# Questions at an Antibody Interface on a Helix-Turn-Helix Protein

What does an antibody do with a lone tryptophan? Our target, a helix-turn-helix protein from Betaproteobacteria, has only one in its whole sequence, and it lies on the face the antibody is modelled to cover. Such proteins typically bind DNA.

Target sequence: MLKKNIAVTVIPEAKQALEALGERLRASRIGQNLTIAQMAEKMLCAINTYRDLEAGKPTASLGNFANALWLLGQLETLKEVAPVSATLAAGRRAKRVRSGNITLSSTDLDF

Starting antibody, heavy chain (HC) and light chain (LC) variable domains: VH: EVQLQESGPSLVKPSQTLSLTCSVTGDSITRSLWSWIRKFPGNKLEYMGYIDDEGNTFYHPSLKSRISITRDTSKNQYYLQLNSVTTEDTATYYCARLAGGYWGQGTSVTVSS VL: DIVLTQSPATLSVTPGDSVSLSCRASQSVNQLLHWYQQKSHESPRLLIKYASILQSGIPSRFSGSGSGTDFTLSINSVETEDFGMYFCQQNFNLPYTFGGGTKLEIK

We count residues sequentially along each chain, not by an antibody numbering scheme. The tryptophan is W70, on a helix beside L71. Near it, another target helix offers A37, Q38, E41 and K42, then a loop with L44, C45 and A46, then I47 and R51 on the next helix. The LC covers W70 and K42; the HC covers the loop and R51, where HC D53 and E54 both form salt bridges.

Every structure and every verdict here is computed; nobody has tested any of it at the bench.

## 1. LC positions 30 and 92

Is a variant with N to R at LC position 30 and F to E at LC position 92 worth synthesizing, if the goal is tighter binding? N30, in CDR-L1, has no steady contact with the target. F92, in CDR-L3, gives a backbone hydrogen bond to target K42.

Yes, likely worth it: predicted binding is far better, and both mutations are carried forward. R30 now lies against target W70 and L71, and its side chain hydrogen-bonds to their backbone. E92 keeps the backbone bond to K42, and LC Y96 gains a hydrogen bond to target E41. Arginine's length and polarity probably help it reach W70, but the two mutations arrive together, so neither can claim the gain.

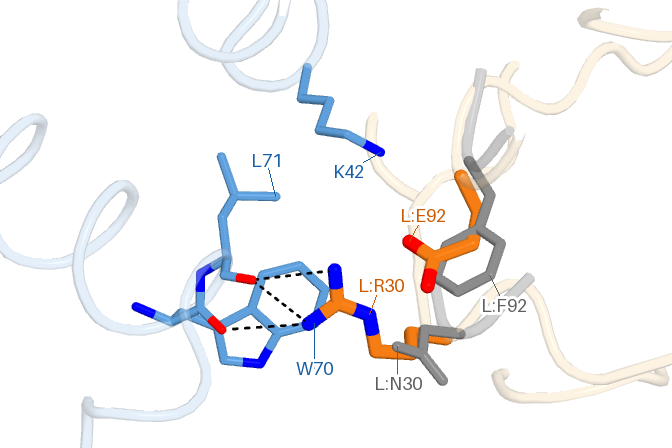
Mutations N to R at LC position 30 and F to E at LC position 92, old side chains gray and new ones orange, with target K42, W70 and L71 in blue. These views use one predicted model apiece and draw its polar contacts as dashes; some don't hold up in repeat predictions, and the text doesn't count them.

## 2. HC position 31 and LC position 30

What happens to binding with R to L at HC position 31 and R to K at LC position 30? HC R31, in CDR-H1, only grazes target I47 with its side chain. LC R30 holds the backbone of W70 and L71 and lies against both.

Predicted binding gets weaker, and the best design so far stands. HC L31 still only grazes the target, now at I47 and N48. LC K30 keeps the positive charge but has just a light touch on W70 and L71, while LC L32 picks up contact with K42. The likeliest cost is the lost hydrogen bonding at LC position 30, though the paired mutation leaves that unproven.

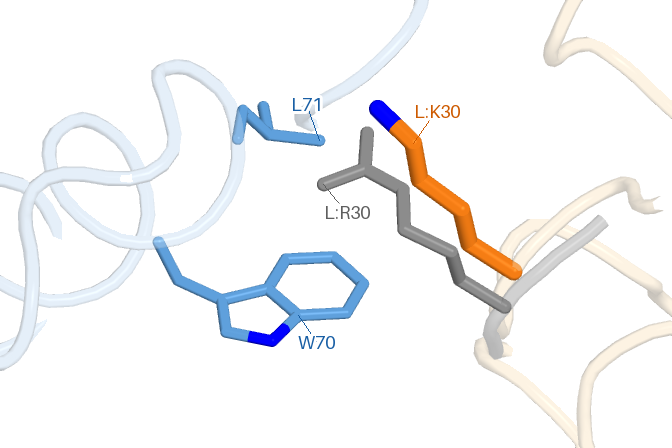
Mutation R to K at LC position 30, beside target W70 and L71.

## 3. LC position 31

Should we expect Q to W at LC position 31 to leave binding intact, or change it? Q31, in CDR-L1, packs against target W70. Would a second tryptophan make more of the first?

Expect a change for the worse, according to the prediction; the mutation is dropped. W31 still packs against W70, but its neighbors pay. LC R30 loses its hydrogen bond to the W70 backbone, LC L32 loses its packing on W70, and HC Y50 loses a hydrogen bond to target Q38. Tryptophan is probably too bulky to share this spot with them.

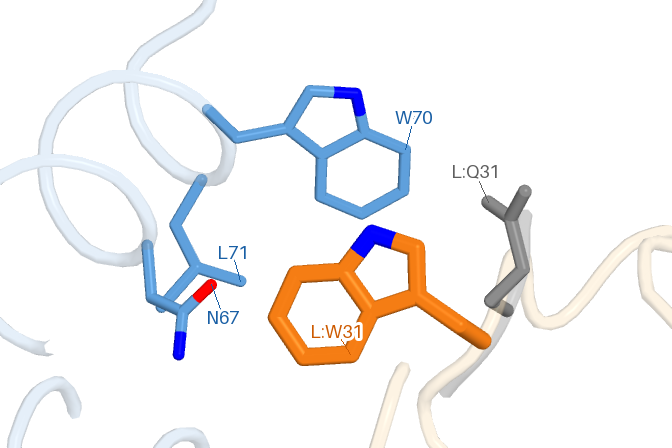
Mutation Q to W at LC position 31, with target N67, W70 and L71.

## 4. LC positions 30 and 32

Is predicted binding lower or higher after R to M at LC position 30 and L to Q at LC position 32? R30 hydrogen-bonds to the backbone of W70 and L71. L32, also in CDR-L1, packs its greasy side chain on the same two target residues.

Lower, and by a large margin, so the best design so far is unchanged. The model settles on no reliable arrangement for this variant, which leaves no new contacts to interpret. One mutation removes a charge and the other puts a polar group where an apolar one sat; either could plausibly hurt, and we cannot separate them.

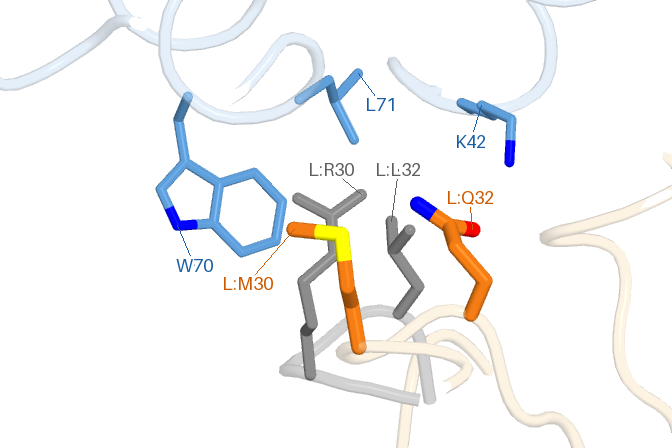
Mutations R to M at LC position 30 and L to Q at LC position 32, with target K42, W70 and L71.

## 5. HC position 98 and LC position 30

Would you synthesize a variant with L to K at HC position 98 and R to S at LC position 30? HC L98, in CDR-H3, lightly touches target E41 and L44. LC R30 does the work at W70 and L71 we have already met.

Probably not: the prediction is weaker binding, and neither mutation is kept. Yet HC K98 does form a salt bridge with E41, as opposite charges should. Elsewhere, LC S30 merely brushes W70, HC Y50 loses its bond to Q38, HC D52 its packing on A37, and LC N91 its backbone bond to K42. Serine is likely too short to replace arginine, and one new salt bridge does not cover the combined losses.

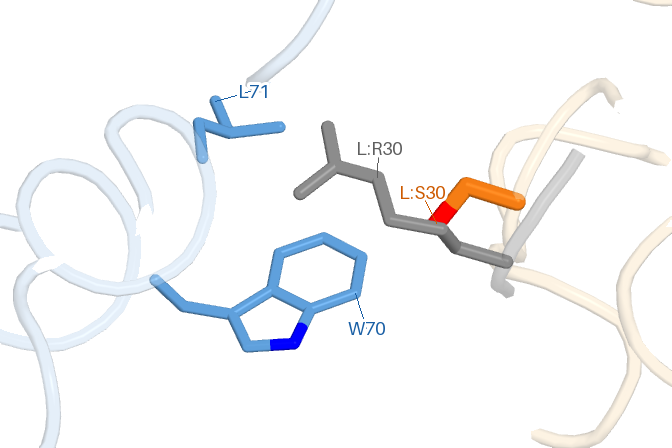
Mutation R to S at LC position 30, with target W70 and L71.

## 6. HC position 100 and LC position 32

What happens with G to N at HC position 100 and L to Y at LC position 32? HC G100, in CDR-H3, sits lightly near target L44. LC L32 packs on W70 and L71.

Binding is predicted to become much weaker, and the best design so far holds its place. Again there is no trustworthy modelled arrangement, so no contacts can explain the drop. Both mutations add bulk, which may crowd the interface, but which one matters more stays open.

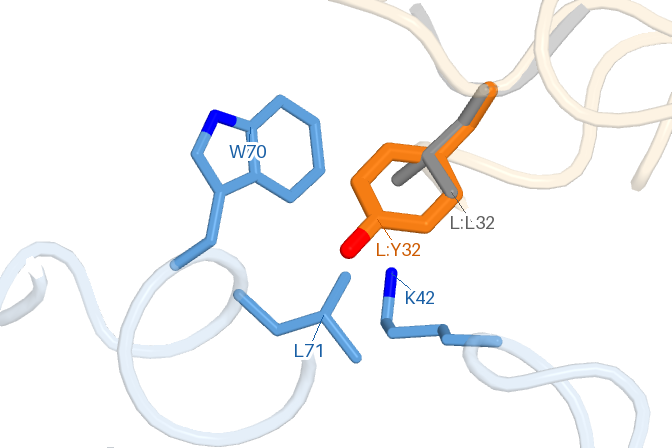
Mutation L to Y at LC position 32, laid onto the earlier design's pose, with target K42, W70 and L71.

## 7. HC position 32

Does S to G at HC position 32 leave binding intact, or change it? S32, in CDR-H1, makes only slight contact with target I47.

It changes binding for the worse, by the prediction, and serine stays. The puzzle is that G32 makes the same slight contact with I47, and no other contact shifts. The contacts simply don't explain this result.

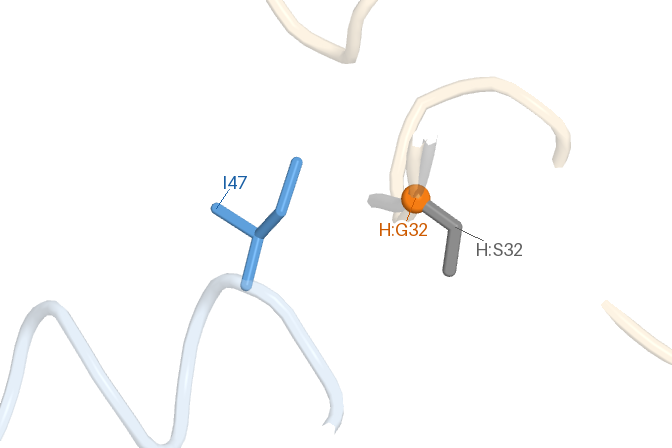
Mutation S to G at HC position 32, with target I47.

## 8. HC position 99

Is predicted binding lower or higher after A to S at HC position 99? A99, in CDR-H3, packs on target L44.

Neither; it is essentially the same, and alanine remains in the best design so far. S99 packs on L44 too. The two side chains are both small, which probably explains why the swap matters so little.

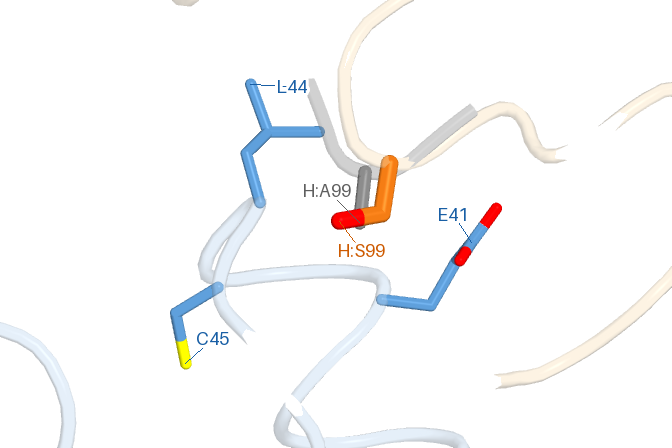
Mutation A to S at HC position 99, with target E41, L44 and C45.

## 9. HC position 53 and LC position 50

Is a variant with D to L at HC position 53 and Y to K at LC position 50 worth making? HC D53, in CDR-H2, packs on target I47 and forms a salt bridge with R51. LC Y50, in CDR-L2, packs on M43 and L44, and its side chain hydrogen-bonds to the backbone of K42 and M43.

No, it is expected to bind far worse, and both original residues stay. The model offers no dependable arrangement to inspect. Leucine cannot pair with R51's charge, and lysine brings a positive charge close to K42, so both mutations are suspects.

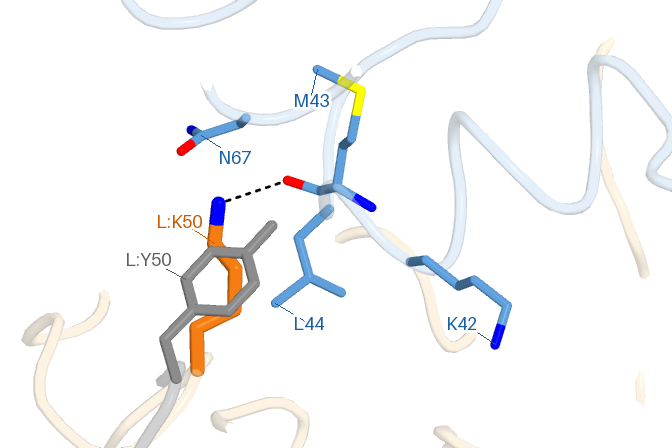
Mutation Y to K at LC position 50, with target K42, M43, L44 and N67.

## 10. HC position 52 and LC position 32

What happens to binding with D to F at HC position 52 and L to Y at LC position 32? HC D52, in CDR-H2, packs on target A37. LC L32 packs on W70 and L71.

It is predicted to get much weaker, so nothing is carried forward. No arrangement is modelled with confidence, and the contacts stay silent. Both new side chains are larger and aromatic; a lack of room is a fair guess, but the pair cannot be split.

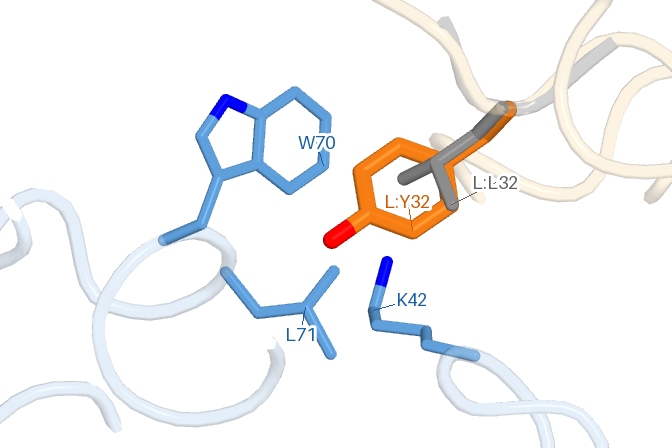
Mutation L to Y at LC position 32, laid onto the earlier design's pose, with target K42, W70 and L71.

## 11. HC positions 32 and 53

Should we expect S to L at HC position 32 and D to L at HC position 53 to leave binding intact? S32 lightly touches target I47. D53 packs on I47 and pairs with R51.

No: the prediction is a large change for the worse, and the best design so far remains. There is no credible new arrangement to read. Losing the negative charge opposite R51 is a reasonable suspect, although the mutation at position 32 came along too.

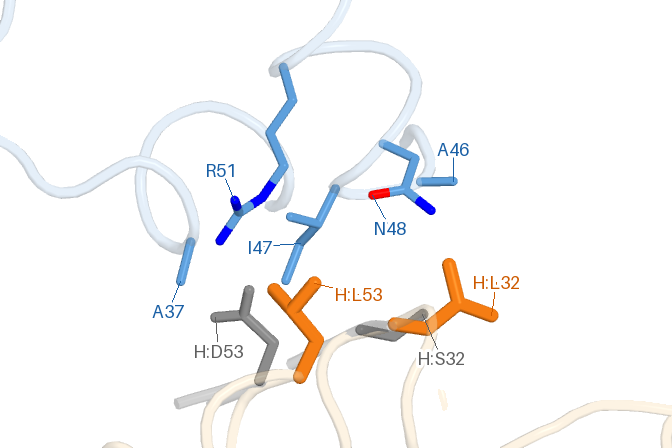
Mutations S to L at HC position 32 and D to L at HC position 53, with target A37, A46, I47, N48 and R51.

## 12. HC position 32

Is predicted binding lower or higher after S to Y at HC position 32, this time alone? S32 still has only its slight contact with I47.

Higher, and by a lot; Y32 joins the best design so far. It packs on C45 and A46, loop residues that serine did not reach. LC Y96 loses its hydrogen bond to E41, evidently an affordable loss. With a single mutation, the predicted gain belongs to Y32, probably because its large aromatic ring covers more of the loop.

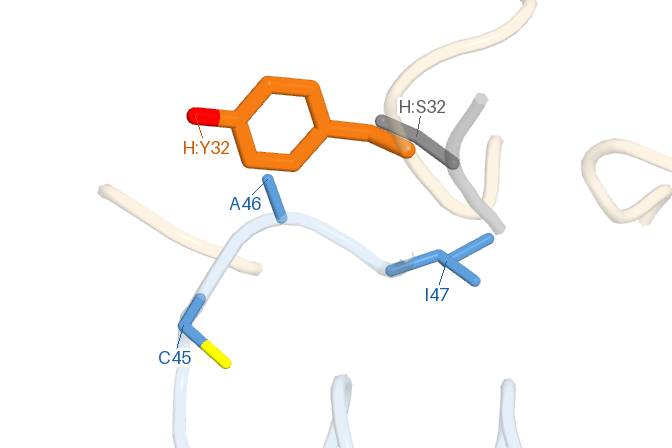
Mutation S to Y at HC position 32, with target C45, A46 and I47.

## 13. HC position 32 and LC position 34

Is a variant with Y to V at HC position 32 and H to L at LC position 34 worth synthesizing? HC Y32 packs on C45 and A46. LC H34, in CDR-L1, makes a faint contact with target L44.

Probably not; it is predicted to bind worse, and both mutations are set aside. V32 has only light contact with C45, A46 and I47, and LC L34 has no steady contact. HC R31 now packs on A46 and LC Y96 regains its bond to E41, but LC N91 loses its bond to the E41 backbone and LC E92 its salt bridge with K42. Valine's smaller size likely contributes, with the LC mutation as a possible accomplice.

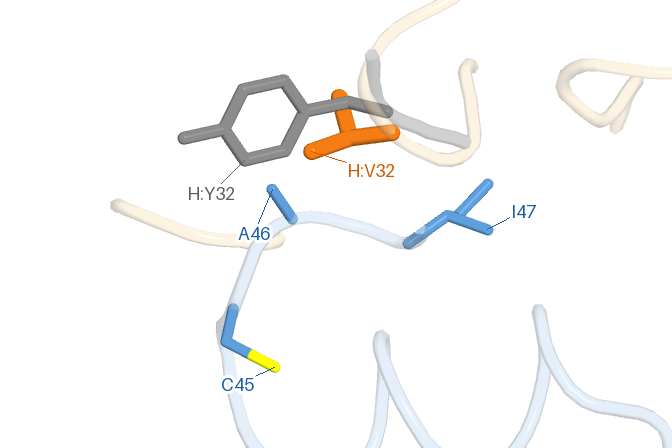
Mutation Y to V at HC position 32, with target C45, A46 and I47.

## 14. LC positions 31 and 96

What happens with Q to L at LC position 31 and Y to V at LC position 96? Q31 packs on W70. Y96, in CDR-L3, packs on E41.

Predicted binding improves, plainly though not dramatically, and both mutations are carried forward. L31 still packs on W70, while V96 has no steady contact. LC L32 gains packing on K42, and LC R30 no longer sits close to K42's like charge, though E92's salt bridge with K42 is lost. An apolar side chain probably suits W70, but the gain belongs to the pair.

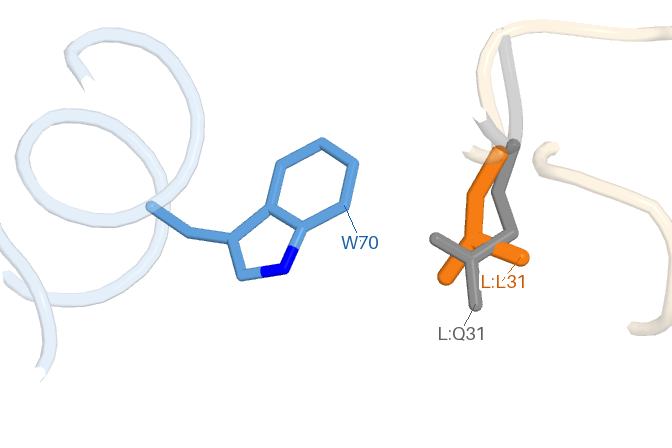
Mutation Q to L at LC position 31, with target W70.

## 15. HC position 32

Does Y to W at HC position 32 leave binding intact, or change it? Y32 packs on C45 and A46.

It leaves predicted binding about where it was, so tyrosine stays. W32 packs on the same two residues. Both side chains are large and aromatic, which likely makes them interchangeable here.

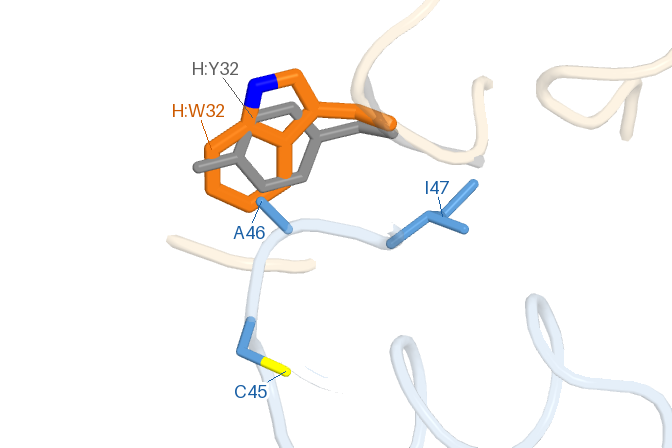
Mutation Y to W at HC position 32, with target C45, A46 and I47.

## 16. HC positions 32 and 98

Is predicted binding lower or higher after Y to V at HC position 32 and L to F at HC position 98? Y32 packs on C45 and A46; L98 lightly touches E41 and L44.

Much lower, and the best design so far is untouched. V32 packs on A46 alone, while F98 packs on E41. Valine's smaller surface probably costs something, but these contacts hardly account for so large a drop, and the two mutations remain entangled.

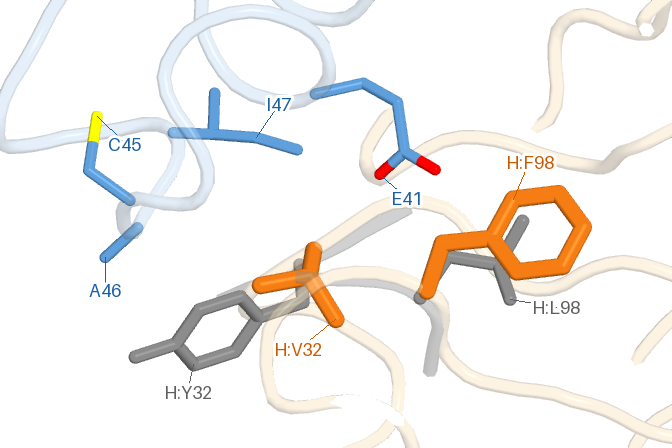
Mutations Y to V at HC position 32 and L to F at HC position 98, with target E41, C45, A46 and I47.

## 17. HC position 32 and LC position 32

Would you make a variant with Y to L at HC position 32 and L to Y at LC position 32? HC Y32 packs on C45 and A46. LC L32 packs on K42, W70 and L71.

No; it is predicted to bind far worse, and neither mutation is kept. No arrangement comes out with confidence, so there are no contacts to blame. Each mutation changes the size of a side chain that was packing well, and either may be responsible.

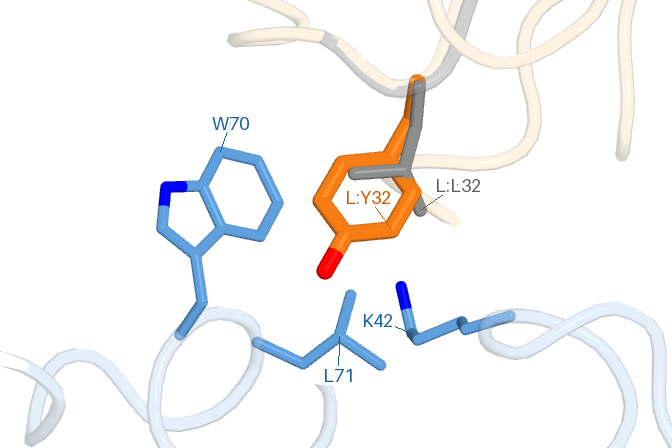
Mutation L to Y at LC position 32, laid onto the earlier design's pose, with target K42, W70 and L71.

## Where do we end up?

The overall best is the design from the fourteenth variant. It carries Y32 in the HC and R30, L31, E92 and V96 in the LC, and it is predicted to bind far better than the start.

Final design: VH: EVQLQESGPSLVKPSQTLSLTCSVTGDSITRYLWSWIRKFPGNKLEYMGYIDDEGNTFYHPSLKSRISITRDTSKNQYYLQLNSVTTEDTATYYCARLAGGYWGQGTSVTVSS VL: DIVLTQSPATLSVTPGDSVSLSCRASQSVRLLLHWYQQKSHESPRLLIKYASILQSGIPSRFSGSGSGTDFTLSINSVETEDFGMYFCQQNENLPVTFGGGTKLEIK

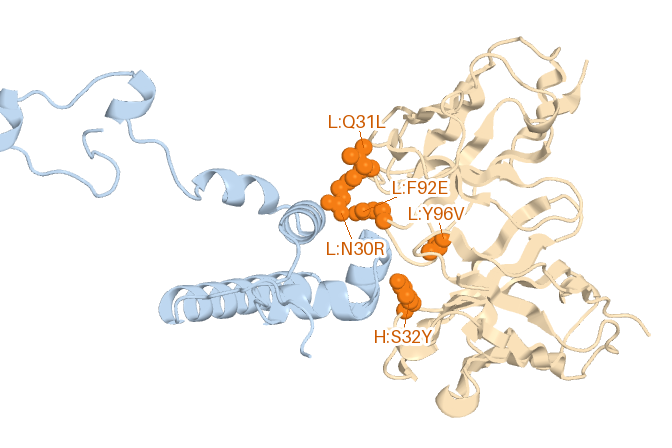
The whole final complex, target in pale blue and binder in pale orange, with the side chains that differ from the start as orange spheres.

## What does this target want from a binder?

Around W70 and L71, the predictions favor arginine at LC position 30, leucine at 31 and leucine at 32. Lysine, serine and methionine at position 30 all came with lower predictions, though always beside another mutation. At 31, tryptophan hurt on its own, while leucine did well in a pair. At 32, tyrosine and glutamine appeared only in variants that fell far, and never alone.

At the C45 and A46 loop, they favor a large aromatic at HC position 32. This is the cleanest lesson: tyrosine gained alone, tryptophan matched it and glycine lost alone. Valine and leucine also fared badly, but in company.

Opposite R51, keep the acids at HC positions 53 and 54. Leucine at 53 sank with its partners twice; position 54 was never varied. Keep D52 against A37 and LC Y50 against M43 and L44 as well, since the one variant at each, both paired, fell far. At HC position 99, a small residue seems enough.

Near K42, E92 is compatible with the best predictions, though never tested alone, and V96 suggests that direct contact with E41 from LC position 96 is dispensable. What should we avoid? Crowding W70, giving up charge opposite R51, and trusting a single new contact, such as K98's salt bridge with E41, to make up for several lost ones.